User: A lone tryptophan sits on a strand of this site, amid loops and helical surface rich in arginine and lysine. The target is a cytoplasmic protein from Pseudomonadota, and the binder is an antibody Fv.

Target: MKPIVWVGSSKDDLRRFPASARSQSGFQLDKVQRGEDPDDWKPMPTIGPGVREIRIREVAGAFRVIYVAQIGQALHVLHCFRKKTERTSLKDLQLARQRLREVMP

Starting design: VH: QVQLQQSGPRLVRPSQTLSLTCAISGDSSSFKEGVWSWIRQSPSRGLEWLGRTSMLPRPYNDYAVSVKSRITVNPDTSRNQFTLQLNSVTPEDTALYYCARLALENESFLIWGQGTLVTVSS VL: QSALTQPASVSGSPGQSITISCTGTSSDMKKMGDVSWYQQHPDKAPKVLLYEDSFRPSGVSSRFSGSKSGNTASLTISGLQAEDQADYHCSSVTSSDYYVFGGGTKLTVL

Predicted structure:
Amino acid sequence: MKPIVWVGSSKDDLRRFPASARSQSGFQLDKVQRGEDPDDWKPMPTIGPGVREIRIREVAGAFRVIYVAQIGQALHVLHCFRKKTERTSLKDLQLARQRLREVMP
Amino acid sequence: QVQLQQSGPRLVRPSQTLSLTCAISGDSSSFKEGVWSWIRQSPSRGLEWLGRTSMLPRPYNDYAVSVKSRITVNPDTSRNQFTLQLNSVTPEDTALYYCARLALENESFLIWGQGTLVTVSS
Amino acid sequence: QSALTQPASVSGSPGQSITISCTGTSSDMKKMGDVSWYQQHPDKAPKVLLYEDSFRPSGVSSRFSGSKSGNTASLTISGLQAEDQADYHCSSVTSSDYYVFGGGTKLTVL
């Protein structure tokens, strides 16, 4: 079971999700720690190799957890955010790219 | 606005190396932030993604399985360009070659070079 | 063959609606990523019509719409016009981070 490495403010950002979104995020991250895929995810090659986005849809909105699990035998959570529009903002993508750089060898 | 200009030979003999260059102009910071691809098009195969190069988060390349053993994509930050090298070509490599930039926010190829028709023939 | 399957051709008359399908195959498309659609006129590079399954870039007519269900995406063109006669390509990303294109669909406007 891979340990979680929280990059930058990602842990605090996830803790600020509404309770149901936070609980679902934890459940999906636990699956990834065991080597399973999340229930709803997509590849994020625009951020970097092996980067994935967990998609969480709740009554309170759409939430995203960006992670990479192929570095250092750990699950790195790069960015957690609520989508304010239908599209992921360029700001969120660029932050995830910066944090990926910080954990790459 | 970012623009892509391609150059390179239009005729290559079988077993030789196909080499193309894509020059990037417009936004001076664009090269380091972009994800740059080569895509080719032929009547028999349609559009075919060949591979990519990116400087961020750290330099990396990825190549399509179909050409992985023969392809190299090289970035050149000092000239704001990137190249395609495809080794050991055959007539099946005859195609219209494009370079393209992947738009980060929507994962589509928004910006394309003008295209270079390369014929592989004796 | 292509990891994304499109019909080779479709046709319609001016004013009609047509739909072009794009279906992901098997294990390389463990989950079909966001789908983009490109329009390509003769001797021109492809132009983005739709991205993220259904979103239109600025300057693209609302006659173009898209949807996705399971591993099948659809492009719908309503109010068909002569200038819509072109090739149409779908694309997506595989679970291994590689981009793939459909084989393309030639649309003929009768």

How do they meet?

Reply: All structures and effects here come from a structure prediction model, and real binding may differ. H: and L: mark the heavy and light chains, each numbered sequentially; target residues have no prefix.

H:P57 and H:L104 lie against the helical stretch from L90 to R101. H:Y60, H:L102 and L:Y99 gather around the loop carrying P45 and T46. H:E107 and L:D34 form salt bridges with K42, and L:S95 touches the tryptophan, W41.

User: What does H:P57D/H:L104W do?

Reply: It ranks far lower than the start. H:P57 originally rests on L100, R101 and M104, and H:L104 on T46, L90 and R97. The variant cannot be placed reliably, so a misplaced charge or excess bulk is only a guess.

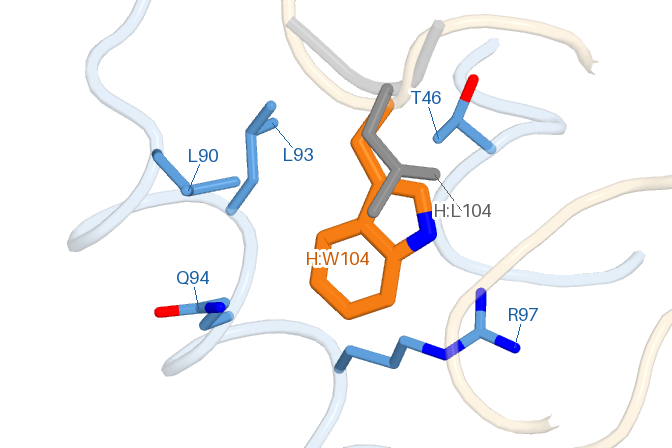
H:L104W near T46, L90 and R97, with the old side chain gray, the new one orange and target residues blue. These views use one predicted model apiece and draw its polar contacts as dashes; only those that persist from model to model count as bonds in the text.

User: And H:P57M/H:R58S?

Reply: Predicted binding is weaker. Methionine keeps proline's packing partners but loses its backbone hydrogen bond to R101, which H:L56 picks up. Serine gives up arginine's contact with M104. Either substitution could be responsible.

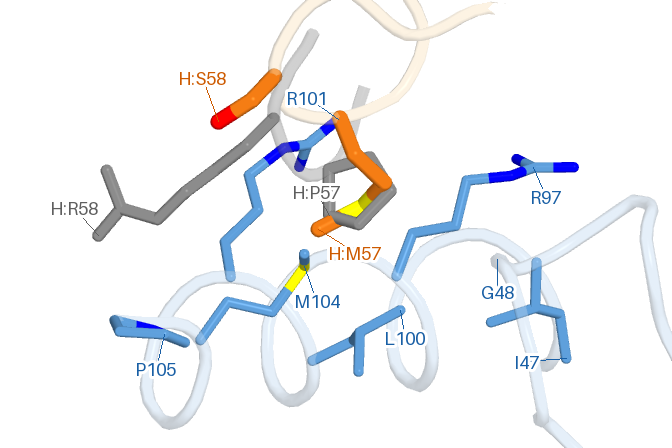
H:P57M/H:R58S beside L100, R101 and M104.

User: What about H:R58F/L:G33P?

Reply: This comes out ahead in the prediction and becomes the working design. Phenylalanine removes a positive charge near R101 and reaches P49 and L100 as well as M104. L:P33 leans on K42, where glycine has no lasting contact, and may stiffen its own loop. This variant alone cannot divide the credit.

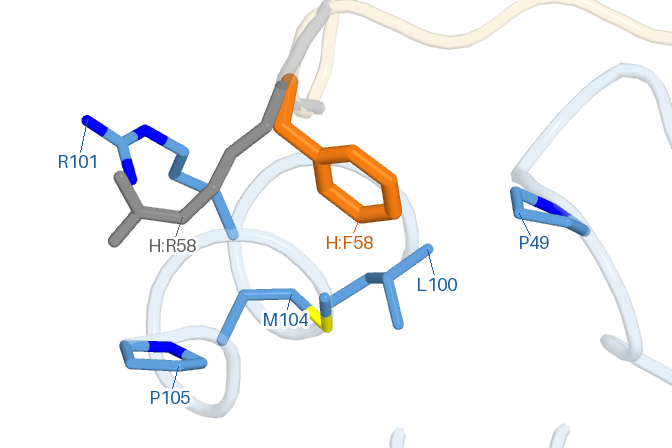
H:R58F among P49, L100, R101 and M104.

User: How does H:L104E fare?

Reply: The calculation disfavors it. Glutamate keeps L90 and forms a salt bridge with R97, but leaves T46, while H:E33 and H:L56 lose backbone hydrogen bonds to R97. The charge pair apparently cannot replace leucine's nonpolar fit.

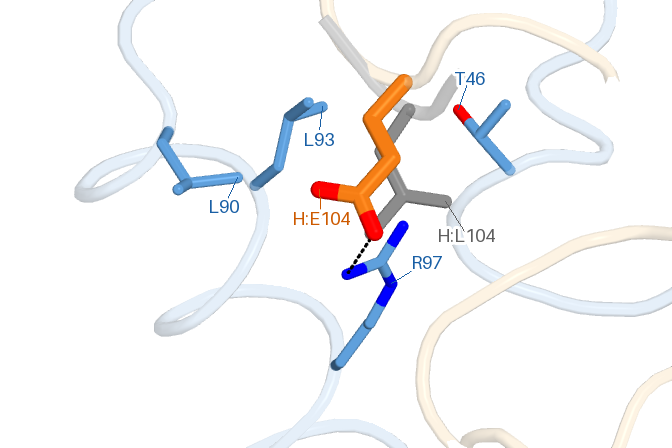
H:L104E with T46, L90 and R97.

User: H:S29A/H:E107D?

Reply: The ranking hardly moves, so neither is kept. H:S29 and its replacement make no regular target contact. The shorter aspartate retains the K42 salt bridge without the hydrogen bond to T46, suggesting that bond is dispensable.

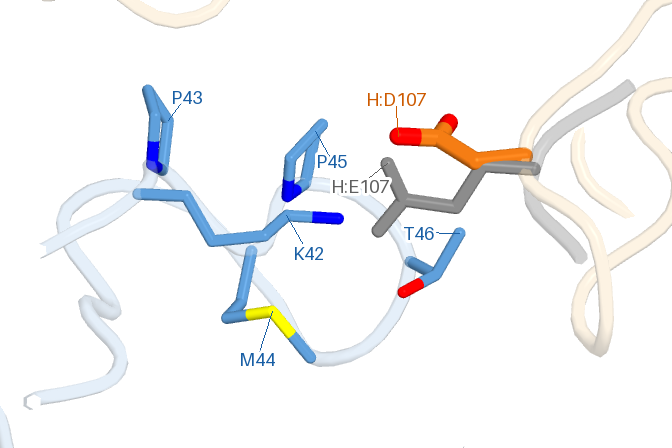
H:E107D beside K42 and T46.

User: What happens with H:P57N/L:F55K?

Reply: The pair is predicted to weaken binding. Asparagine touches only R101, whereas proline also covers R97 and L100. Lysine turns a glancing contact with E86 into a hydrogen bond to its backbone, but brings positive charge near K83. Lost packing and repulsion may both contribute.

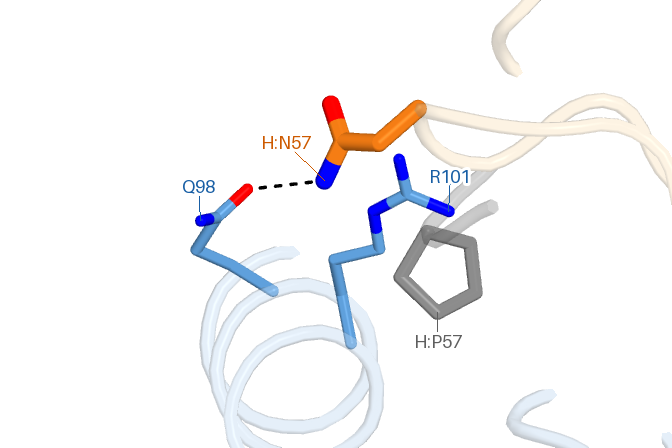
H:P57N near Q98 and R101, with the old binder laid onto the new pose.

User: And L:S95Y?

Reply: It ranks lower. Tyrosine keeps serine's contact with W41, hydrogen-bonds to its backbone and reaches P43. However, L:V93 and L:D97 come off P45, and L:D97 loses its bond to the G50 backbone. The larger ring seems to gain contacts at its neighbors' expense.

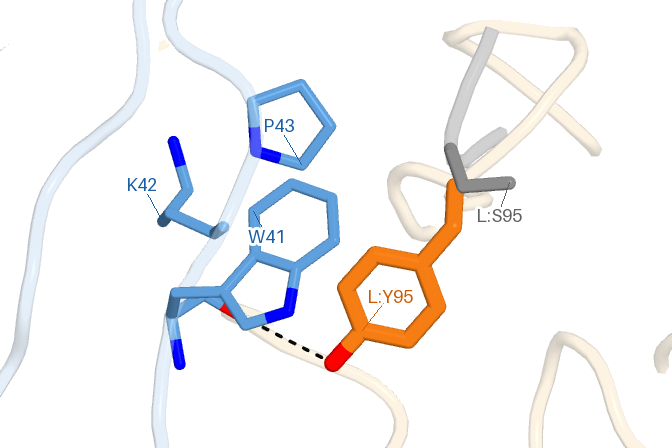
L:S95Y against W41, K42 and P43.

User: What does H:L56Q change?

Reply: Predicted binding is about the same. A backbone hydrogen bond to R97 gives way to packing against it, and H:E33 gains a salt bridge there, but H:P57 and H:F58 shed some helix contact. These shifts may cancel, and leucine stays.

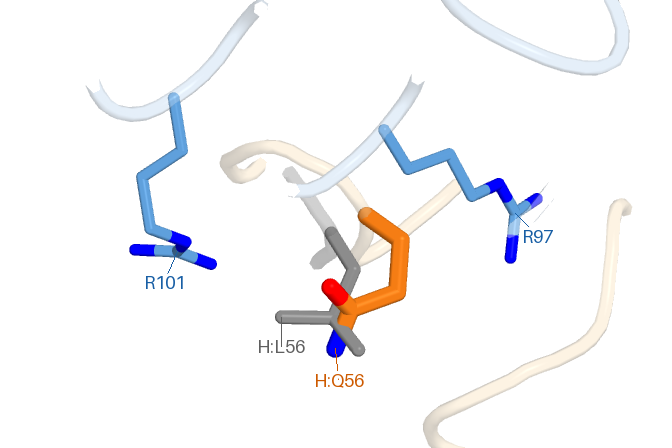
H:L56Q beside R97 and R101.

User: How about H:P57A/H:F58Y?

Reply: It ranks level with the working design and is not adopted. Alanine still touches R97 and L100, with the R101 backbone bond passing to H:L56. Tyrosine covers the same P49, L100 and M104 as phenylalanine, so most of the nonpolar contact survives.

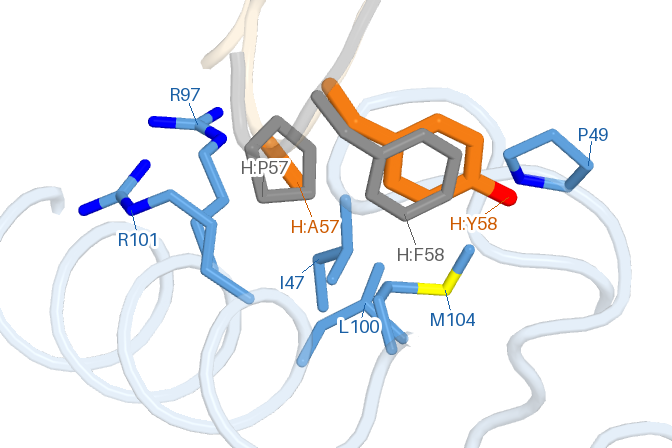
H:P57A/H:F58Y with P49, R97, L100 and M104.

User: H:L102W/H:E105K?

Reply: This falls far behind in the prediction. Beforehand, H:L102 rests on T46 and H:E105 grazes L90 and L93. No dependable arrangement emerges afterward, though added bulk and a charge reversal facing a basic site are plausible causes.

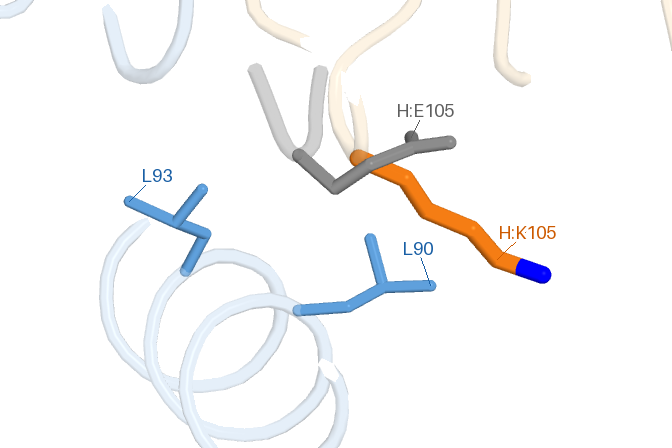
H:E105K near L90 and L93, with the variant laid onto the earlier design's pose.

User: What comes of H:Y60D/H:L104T?

Reply: Predicted binding is much weaker. The substitutions remove a tyrosine that bonds to the P45 backbone and covers G48 and P49, and a leucine spanning T46, L90 and R97. Smaller polar residues probably fill these spaces poorly, but the resulting complex is too uncertain to tell.

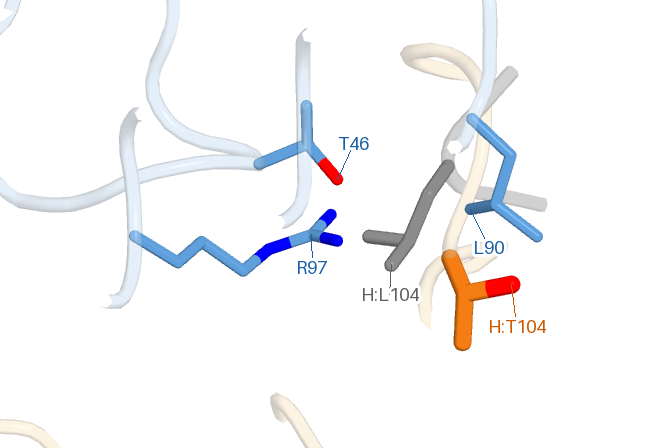
H:L104T with T46, L90 and R97.

User: And H:L102F/H:E107K?

Reply: It is strongly disfavored by the calculation. Both original residues touch T46, and H:E107 pairs with K42. Lysine could repel K42 and phenylalanine could crowd T46, although there is no trustworthy placement to confirm either.

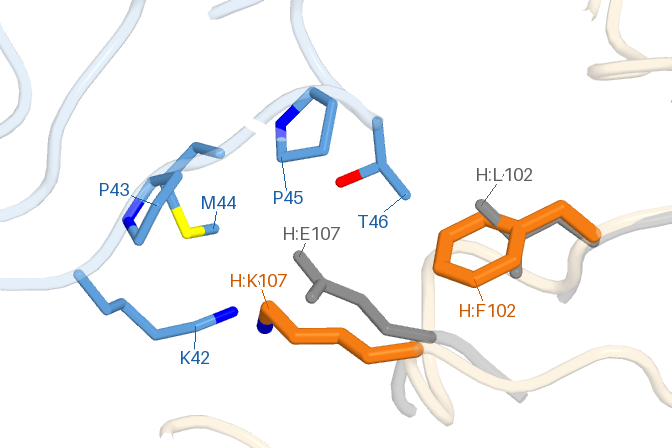
H:L102F/H:E107K near K42 and T46, with the variant overlaid on the earlier design's pose.

User: What about H:V35W/H:R52L?

Reply: That variant ranks far lower. H:V35 only brushes T46 and R97, and H:R52 only brushes P45. These light contacts do not explain the drop, and the new binding geometry is unresolved.

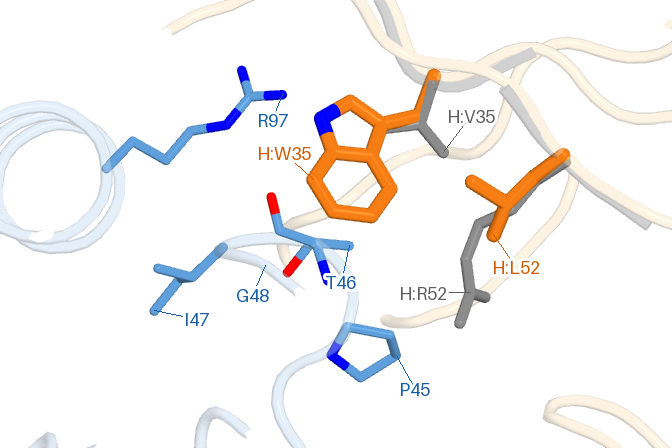
H:V35W/H:R52L near P45, T46 and R97, with the variant superposed on the earlier design's pose.

User: What if H:F58R restores the arginine?

Reply: The prediction is essentially unchanged, so phenylalanine stays. Arginine keeps M104 and trades P49 and L100 for a hydrogen bond to the P105 backbone. This variant differs from the start only by L:G33P, which suggests that proline supplies much of the earlier gain.

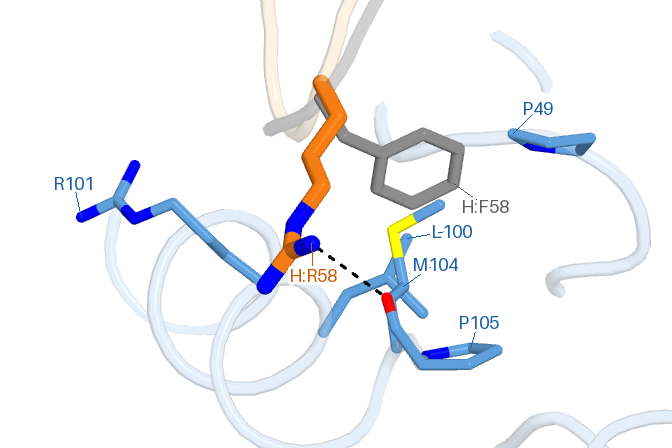
H:F58R among P49, L100, M104 and P105.

User: How does H:S54Q/L:E52K do?

Reply: It is predicted to strengthen binding, and both substitutions join the working design. Glutamine only skims R97, to which serine hydrogen-bonds, and lysine exchanges a K83 salt bridge for packing against R87. Elsewhere, L:S95 gains a backbone bond to the target's R52, and H:R52 replaces H:Y60 in bonding to the P45 backbone. This mixed exchange does not clearly explain the gain.

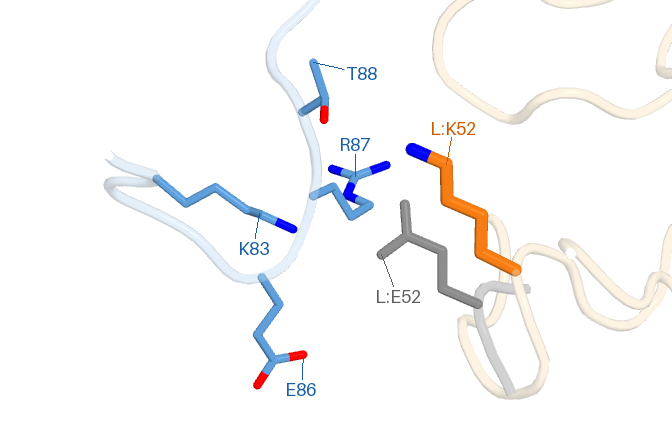
L:E52K beside K83, E86, R87 and T88.

User: And H:F58R on this background?

Reply: Here it is favored by the calculation and carried forward. Arginine gives up phenylalanine's packing on L100 and R101 but bonds to the backbones of M104 and P105, despite the nearby charge of R101. H:Q54 also gains a bond to the P45 backbone. The same substitution is neutral without H:S54Q/L:E52K, so its value appears to depend on its surroundings.

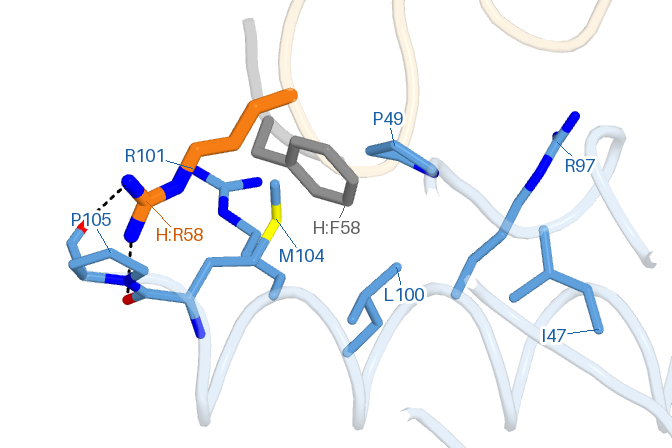
H:F58R with L100, R101, M104 and P105.

User: What does H:Q54Y/H:E107I do?

Reply: It comes out far behind in the prediction. Tyrosine touches P49 in place of glutamine's bonds to the P45 and T46 backbones. Isoleucine rests on T46, forfeiting the K42 salt bridge and a hydrogen bond to T88. The antibody shifts on the target, perhaps because those polar anchors are gone.

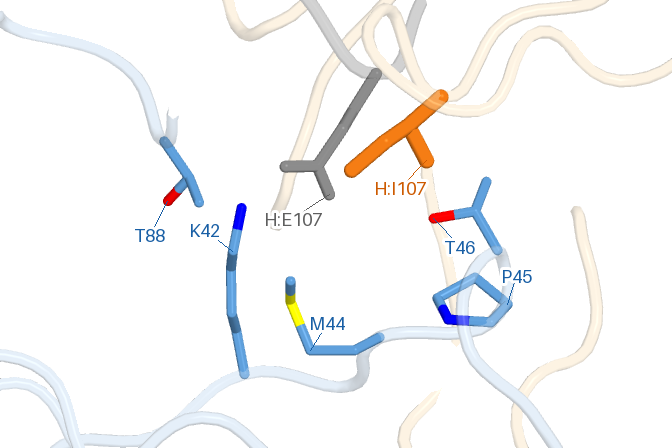
H:E107I near K42, T46 and T88.

User: Which design is best overall?

Reply: The one carrying H:S54Q/L:G33P/L:E52K, with H:R58 restored. It ranks far higher than the start, and its interface is confidently predicted.

Final design: VH: QVQLQQSGPRLVRPSQTLSLTCAISGDSSSFKEGVWSWIRQSPSRGLEWLGRTQMLPRPYNDYAVSVKSRITVNPDTSRNQFTLQLNSVTPEDTALYYCARLALENESFLIWGQGTLVTVSS VL: QSALTQPASVSGSPGQSITISCTGTSSDMKKMPDVSWYQQHPDKAPKVLLYKDSFRPSGVSSRFSGSKSGNTASLTISGLQAEDQADYHCSSVTSSDYYVFGGGTKLTVL

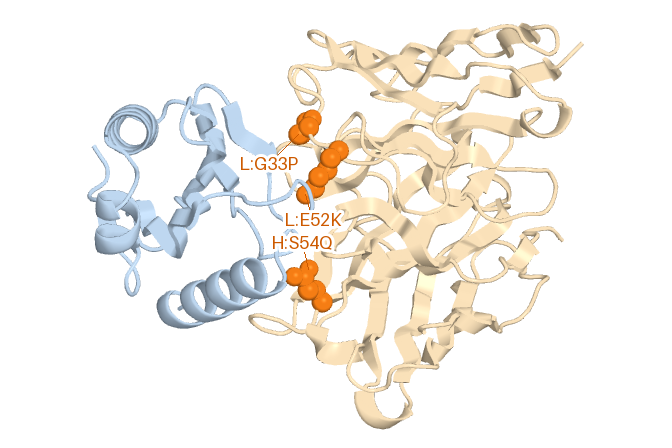
The final complex, with the target pale blue, the binder pale orange and side chains that differ from the start as orange spheres.

User: So what does this target want from a binder?

Reply: The predictions favor compact nonpolar side chains against the helical stretch: leucine at H:104 and proline at H:57, where alanine is tolerated alongside H:F58Y. H:58 accepts an aromatic ring or arginine, with arginine preferred once H:S54Q/L:E52K is present.

Around P45 and T46, the best design combines aromatic packing from H:Y60 and L:Y99 with hydrogen bonds from H:Y60 and H:Q54 to the target backbone. Nearby, the calculation favors proline at L:33 and serine over tyrosine at L:95, beside W41.

Acidic side chains meet the basic residues: H:E107 and L:D34 pair with K42, L:D34 with R55, and H:E105 with R87. Aspartate also appears to serve at H:107. Charge matching is no absolute rule, since L:K52 sits near K83 while bonding to T88 and the E86 backbone.

The predictions argue against glutamate at H:104 and, less certainly because the substitutions come in pairs, against removing the acids at H:105 or H:107, losing the H:Y60 ring, or adding large aromatics at H:35, H:54, H:102 or H:104. A new contact seems to be worth little if it dislodges those around it.